# Exploring a minibinder for a magnesium-dependent phosphatase 1-like protein

The target was a magnesium-dependent phosphatase 1-like protein from Protostomia. Its site comprised largely hydrophobic strands and the helices and loops around them.

Target sequence: FDSSDGKVFDRSGHKIKFYPDVPKILERLTNEGIPMGVASRTACPPYARQLLKMLDWEKYFSYQEIYPGSKLTHFERFQEKSGIPYSQMLFFDDEHRNIYEISKLGVTSIFVSKGLTKKALEEGFQQFEREHS

Starting binder, 94 residues: SPRPRYTVIDMPFPGEEDFMPPEEREKRALLKEALIPAKAREERLLARVKEAKAAGLSAEEADRRIEEVLAAYQAEKEAAKRRIEEEVRRRRGQ

This is the structural model for those sequences.
């Protein structure tokens, strides 16, 4: 598959959509040496894993936590597996409940209404700096 | 400058539903449409709490109001899920 310009297609022949800034953001974080995780509360984990595979994005994520339930569980697993404290994590999510709950762990948490954009990433780094200055 | 040692991003991305069976995709689309007003109300109410906090509302009272707003949205979402499940079941002639 060629995922440039969003030309990945599902089994029905429909183009797979993704947030346009994400490929460059994944490359940037990789080049800066910041490991990444993906968290999903999907009721259909196999579909989410298939999407990552078809987009060729599996290689970017050191840990994938993809299953229903509170993201508190997802983050407990990220900390357990990575050994990285919550205060050293940055999180982007499009649901206010998740931002509220995860920020109480001490994770710098950024609400994104239109997905992970370059602007949102910059705001996340700026907020992380403010919380640790 | 401090910088994070780990970054976590949310799924689903747009496009995840394209891999779902037709019935599940229909239910998700119906739910998304049904929740448009509730999601807009959640956003407005959270913005009002943020404004009140900037104007001097205590952190404890802000948290309590945030919890109420989030709980109300979740309750409306669960109710919409039940209605959609019932509607889809009726279409199948049950």
């Amino acid at each position: 598959f060629d995922s440039s310009d969003g030309k990945v297609f599902d089994r029905s022949g429909h183009k797979i959509k993704f947030y346009p800034d994400v490929p460059k953001i994944l490359e940037r974080l990789t080049n800066e040496g910041i490991p990444m995780g993906v968290a999903s509360r999907t009721a259909c984990p196999p579909y989410a894993r298939q999407l990552l595979k078809m987009l060729d994005w599996e290689k970017y994520f050191s840990y994938q936590e993809i299953y229903p339930g509170s993201k508190l569980t997802h983050f407990e697993r990220f900390q357990e597996k990575s050994g990285i404290p919550y205060s050293q994590m940055l999180f982007f999510d499009d649901e206010h409940r998740n931002i509220y709950e995860i920020s109480k762990l001490g994770v710098t948490s950024i609400f994104v209404s239109k997905g992970l954009t370059k602007k949102a990433l910059e705001e996340g780094f700026q907020q992380f700096e403010r919380e640790h200055s | 400058s401090p910088r994070p040692r780990y970054t976590v991003i949310d799924m689903p991305f747009p496009g995840e539903e394209d891999f779902m069976p037709p019935e599940e995709r229909e239910k998700r689309a119906l739910l998304k449409e049904a929740l448009i007003p509730a999601k807009a109300r959640e956003e407005r109410l959270l913005a009002r709490v943020k404004e009140a906090k900037a104007a001097g509302l205590s952190a404890e009272e802000a948290d309590r109001r945030i919890e109420e707003v989030l709980a109300a949205y979740q309750a409306e979402k669960e109710a919409a899920k039940r209605r959609i499940e019932e509607e889809v079941r009726r279409r199948r002639g049950q």

The binder's strand paired with two target strands, while its helices met the surfaces around target Tyr47 and His96. All structures and binding effects were computed, not measured. Each mutant was made from the current lead, the best design up to that point.

## 1. Y6K and L70W

Binder Tyr6 lay among target Tyr63, Phe78, Ile84 and Met89, and binder Leu70 against target His96, Arg97 and Tyr100. Given these substitutions, the mutant was expected to fall far short of the starting design in binding. It could not be placed reliably, so the cause remained uncertain, though burying lysine's charge is usually costly.

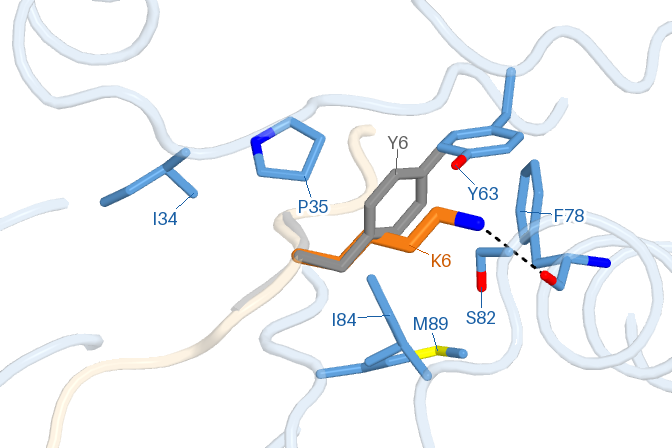
Y6K near target Tyr63, Phe78 and Met89, with the old side chain gray, the new one orange and target residues blue. These views use one predicted model apiece and draw its polar contacts as dashes; the text counts only contacts that most of the models share.

## 2. T7V and Q74E

Binder Thr7, on the strand, touched target Leu29 and Phe92; binder Gln74, in the third helix, had no steady partner. Predicted affinity came out ahead, making this mutant the current lead. Val7 kept the backbone pairing and added target Leu90, while binder Glu74 approached the like-charged target Glu95. Replacing a hydroxyl with a methyl plausibly suited the hydrophobic surroundings, but neither substitution was tested alone.

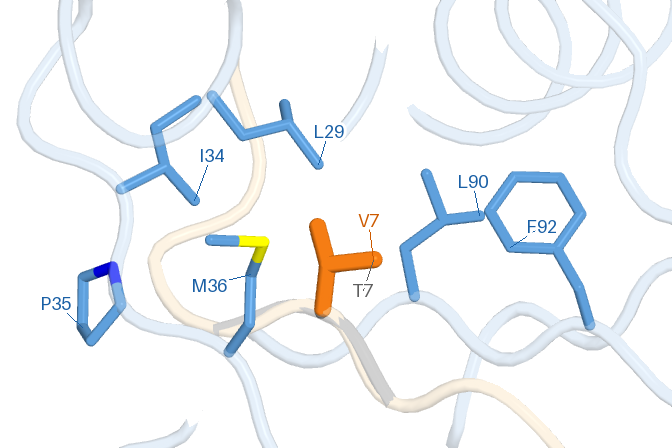
T7V among target Leu29, Leu90 and Phe92.

## 3. R3Q and P4N

In the binder's opening loop, Arg3 formed a salt bridge with target Glu32, and Pro4 rested on target Leu90, Phe125 and Phe128. The pair was predicted to be affinity-lowering. Those contacts vanished, and binder Pro2 left target Phe128 and His132, suggesting that the loop had lost its anchorage.

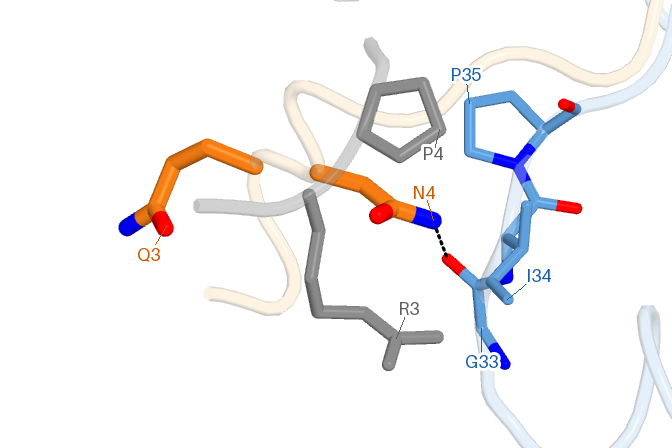
R3Q and P4N near target Ile34 and Pro35, with the old binder laid onto the new pose.

## 4. P4E and E16L

Binder Pro4 occupied that same hydrophobic patch, and Glu16, in the first helix, hydrogen-bonded to target Thr42. The mutant was expected to bind less well than the current lead. Leu16 met target Tyr47 and Ala48, but Glu4 only grazed the target, and binder Arg5 lost its backbone bond to target Gln88. The patch probably disfavored a polar replacement for proline.

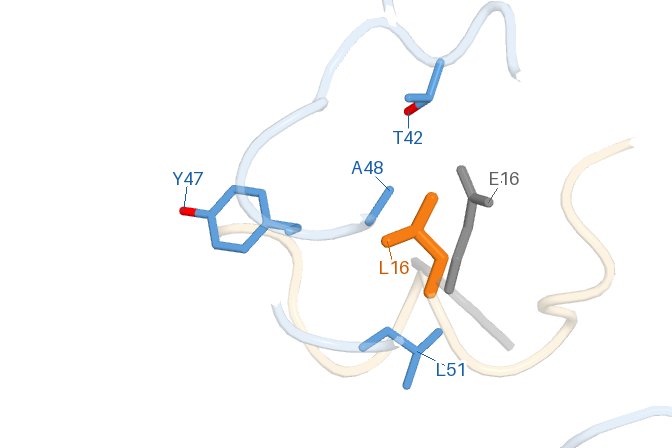
E16L beside target Thr42, Tyr47 and Ala48.

## 5. F19L and L46Q

Binder Phe19 touched target Ile16, Tyr47, Gln50, Leu51 and Met54; Leu46, in the binder's second helix, touched target His96. Modelled affinity came out far behind the current lead's. Leu19 kept part of its patch, Gln46 found no steady partner, and binder Leu70 also left His96. Disrupted packing around that histidine may have contributed.

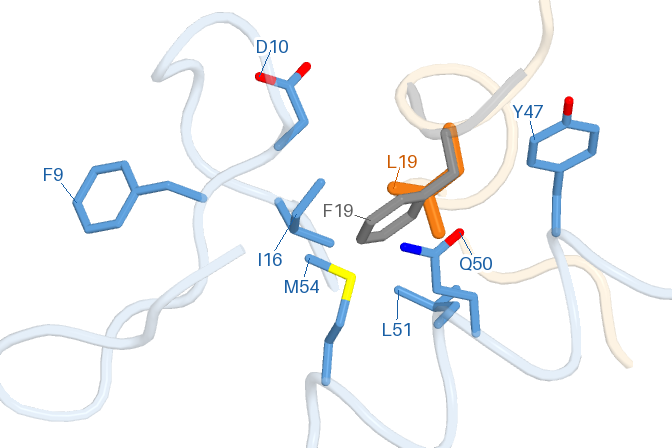
F19L facing target Tyr47, Leu51 and Met54.

## 6. Y6F and E43A

Besides packing, binder Tyr6 hydrogen-bonded to target Ser62 and the backbone of Met36 and Gly37; binder Glu43 leaned on target His96. The mutant was predicted to be affinity-preserving, and the lead stayed unchanged. Phe6 retained the packing and strand pairing, while Ala43 barely reached His96. The tyrosine hydroxyl therefore seemed dispensable.

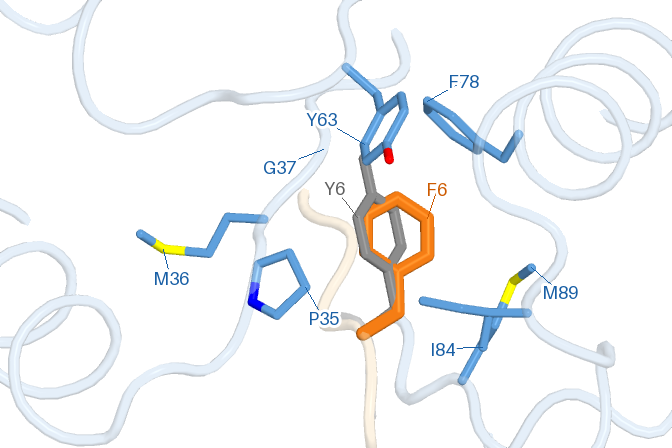
Y6F among target Tyr63, Phe78 and Ile84.

## 7. F13E and E43S

Binder Phe13, in the loop after the strand, contacted target Phe18, Leu51, Leu52 and Trp57, and binder Glu43 met target His96. The mutant was expected to surpass the current lead in binding, and replaced it. Glu13 retained Phe18 and Leu51, Ser43 hydrogen-bonded to His96, and binder Glu67 formed a salt bridge with target Arg97. These polar gains may have outweighed the lost packing.

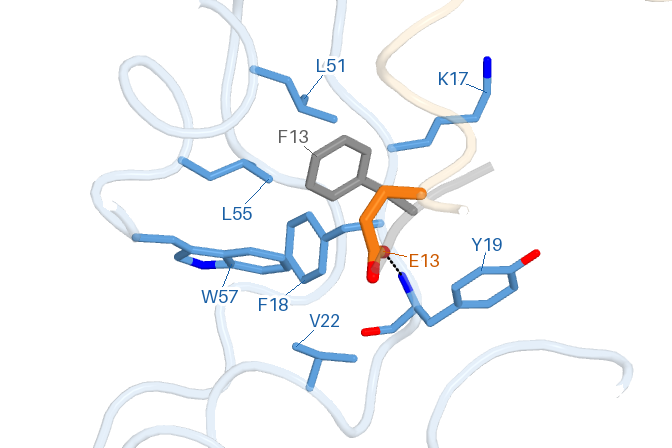
F13E near target Phe18, Leu51 and Trp57.

## 8. D10S and E42Y

Binder Asp10, on the strand, formed a salt bridge with target Lys71 close to target Asp93 and Asp94; binder Glu42 touched target His96. Computed affinity fell far behind the current lead's. Ser10 hydrogen-bonded to the backbone of target Phe92 but lost the bridge, and Tyr42 only brushed His96. The bridge may have been worth the nearby repulsion, although either substitution could have been responsible.

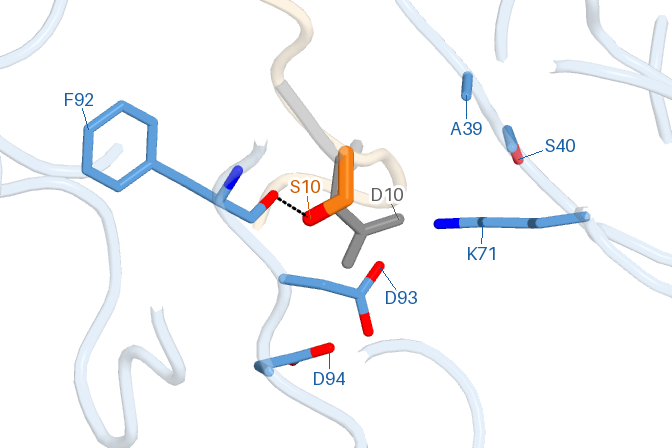
D10S beside target Lys71, Phe92 and Asp93.

## 9. Y6V and D63V

Binder Tyr6 filled its hydrophobic pocket, and Asp63, in the third helix, hydrogen-bonded to target Tyr100. The prediction classed this mutant as affinity-lowering. Val6 lost target Phe78 and the backbone bond to target Gln88, while Val63 scarcely touched Tyr100. Valine was perhaps too short for the pocket, and it offered Tyr100 no side-chain hydrogen bond.

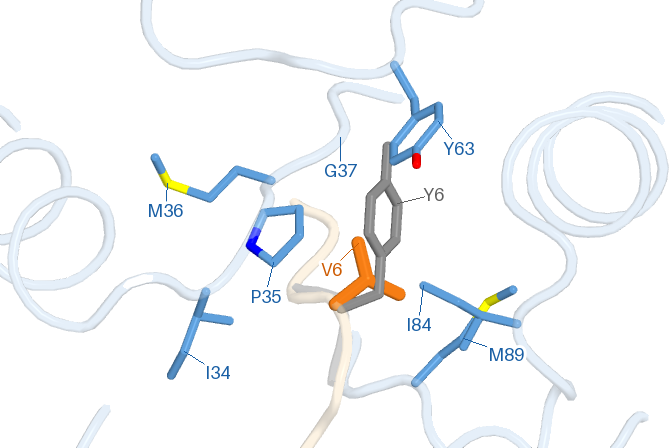
Y6V near target Pro35, Tyr63 and Met89.

## 10. R5L and L70D

Binder Arg5 lay against target Ile84 and Gln88, and binder Leu70 spanned target His96, Arg97 and Tyr100. Given both substitutions, binding was expected to fall far short of the current lead's. Leu5 preserved arginine's contacts, whereas Asp70 kept only Arg97. Lost packing at position 70 seemed the likelier cause.

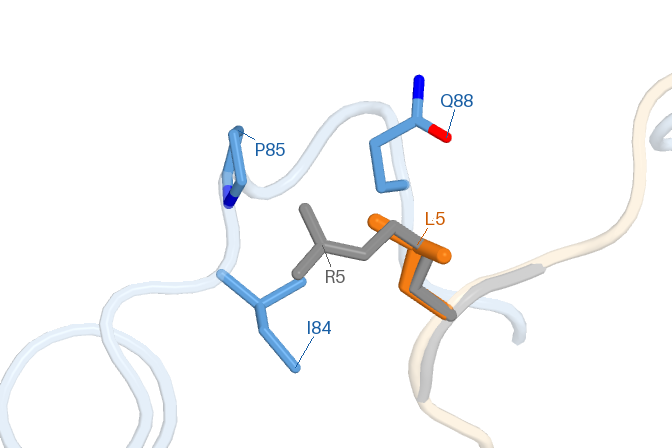
R5L beside target Ile84, Pro85 and Gln88.

## 11. P12N and F19L

Binder Pro12, in a loop, grazed target Tyr19, while binder Phe19 covered target Tyr47, Gln50, Leu51 and Met54. Predicted affinity came out ahead, and this mutant became the current lead. Asn12 hydrogen-bonded to target Asp94, binder Met11 gained a backbone bond to target Ala39, and Leu19 gave up Tyr47. Since F19L also appeared in mutant 5, the opposite outcomes probably reflected its partner substitutions or the changed background.

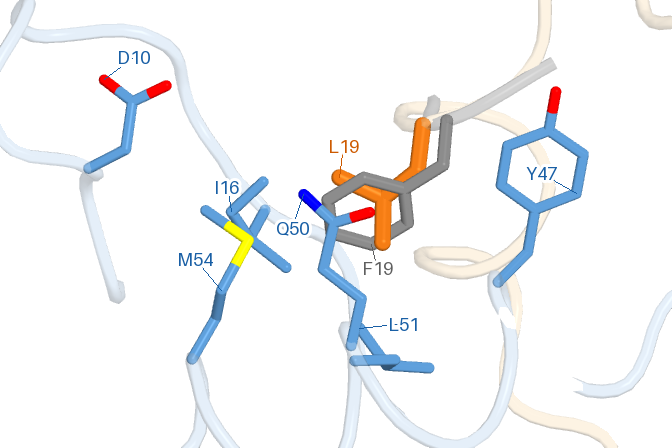
F19L against target Gln50, Leu51 and Met54.

## 12. Y6L and V7L

On the binder's strand, Tyr6 touched target Phe78, Ile84 and Met89, and Val7 touched target Leu29, Leu90 and Phe92. The pair was modelled as affinity-preserving and was not carried forward. Leu6 still reached Phe78, and Leu7 added target Phe125. Position 6 apparently needed hydrophobic bulk more than an aromatic ring.

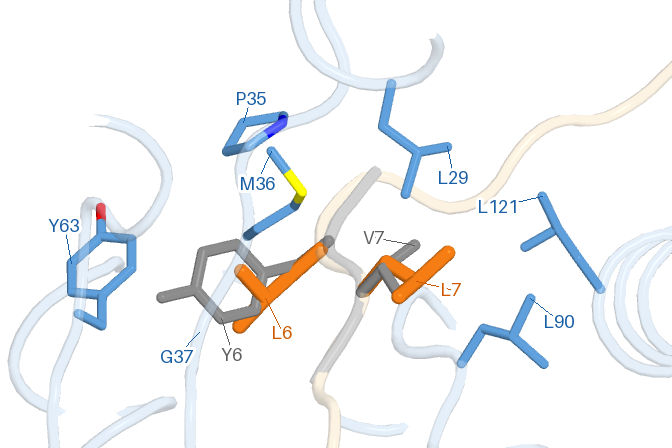
Y6L and V7L near target Leu29, Tyr63 and Leu90.

## 13. E13F and L19A

Binder Glu13 hydrogen-bonded to the backbone of target Tyr19, and binder Leu19 sat on target Gln50, Leu51 and Met54. The mutant was expected to bind far less well than the current lead. Phe13 settled near target Tyr47 and Leu52 without that bond, and Ala19 made no lasting contact. Both losses plausibly mattered.

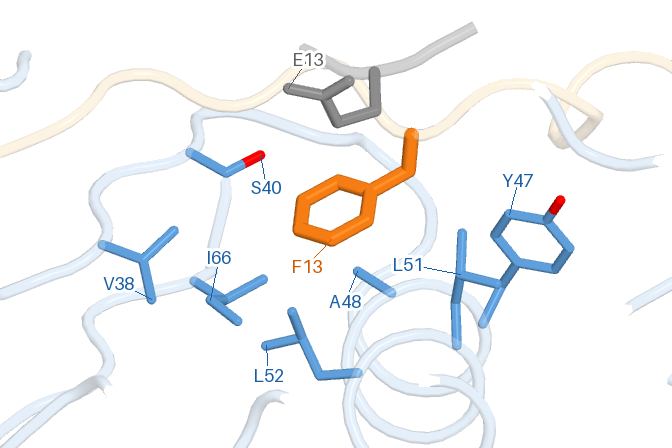
E13F among target Tyr47, Leu51 and Leu52.

## 14. R5D and L19M

Binder Arg5 contacted target Ile84 and Gln88, and binder Leu19 faced the helix bearing target Leu51. Computed affinity came out about even, so the current lead stayed. Asp5 kept the same contacts despite its reversed charge, and Met19 added target Ile16 and Tyr47. Position 5 probably relied on its backbone, while position 19 seemed to accept several sizeable hydrophobic residues.

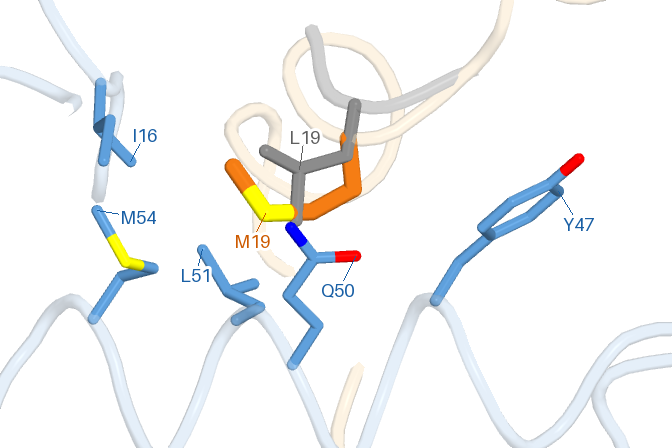
L19M near target Ile16, Tyr47 and Met54.

## 15. M20E and D63W

Binder Met20, in a loop, rested on target Tyr47, and binder Asp63 hydrogen-bonded to target Tyr100. The mutant was predicted to be strongly affinity-lowering. Glu20 held Tyr47 only through a backbone bond, Trp63 lay against target Tyr100 and Lys104 without hydrogen bonding, and binder Asn12 lost target Asp94. The new packing apparently could not offset these losses.

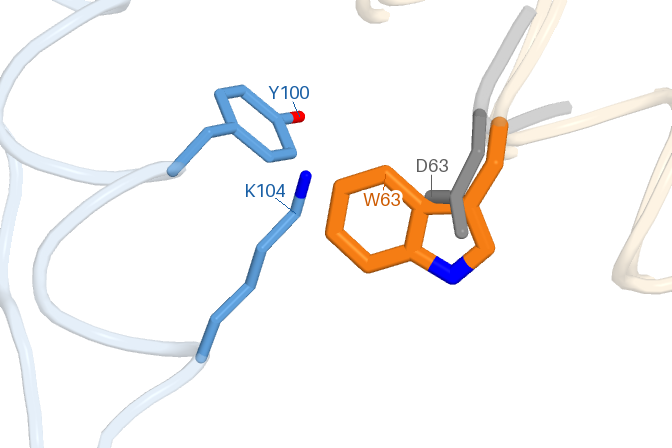
D63W beside target Tyr100 and Lys104.

## 16. R3H and E42K

Binder Arg3 paired with target Glu32, and binder Glu42 touched target His96. Given these substitutions, the mutant was expected to fall short of the current lead in binding. His3 traded the salt bridge for contact with target Phe125. Lys42 still touched His96, but binder Ser43 and Asp63 lost their hydrogen bonds. Weakened polar contacts in either region could explain the decline.

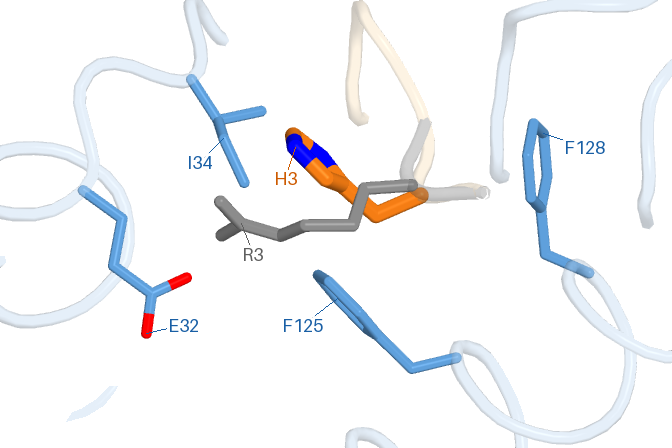
R3H near target Glu32, Phe125 and Phe128.

## The final design and what the target wanted

Mutant 11 was the best overall, carrying T7V, P12N, F13E, F19L, E43S and Q74E. It was predicted to bind far better than the starting design, with a confidently modelled interface.

Final sequence: SPRPRYVVIDMNEPGEEDLMPPEEREKRALLKEALIPAKARESRLLARVKEAKAAGLSAEEADRRIEEVLAAYEAEKEAAKRRIEEEVRRRRGQ

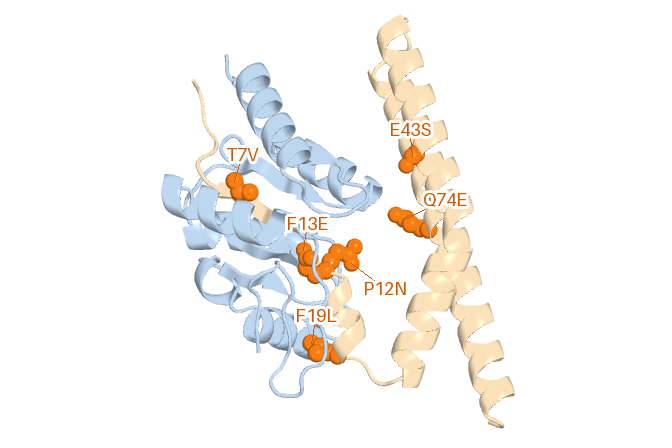
The final complex, with the target pale blue, the binder pale orange and side chains that differ from the start as orange spheres.

Because substitutions came in pairs, individual preferences remained inferences. The predictions favored a paired strand at binder positions 6 to 10, with tyrosine, phenylalanine or leucine at 6, valine or leucine at 7, and aspartate at 10 facing target Lys71. Before the strand, they favored binder Arg3 for target Glu32 and binder Pro4 for the aromatic patch, while position 5 was permissive.

After the strand, they favored hydrogen-bonding side chains at binder positions 12 and 13 and hydrophobic bulk at 19 and 20. Around target His96 and Tyr100, they favored binder Leu46 and Leu70 alongside the polar Ser43 and Asp63, with binder Glu74 bridging to target Arg97.

The predictions argued against lysine or valine at 6, polar replacements at 4, 46 or 70, alanine at 19, and giving up the salt bridges at 3 and 10.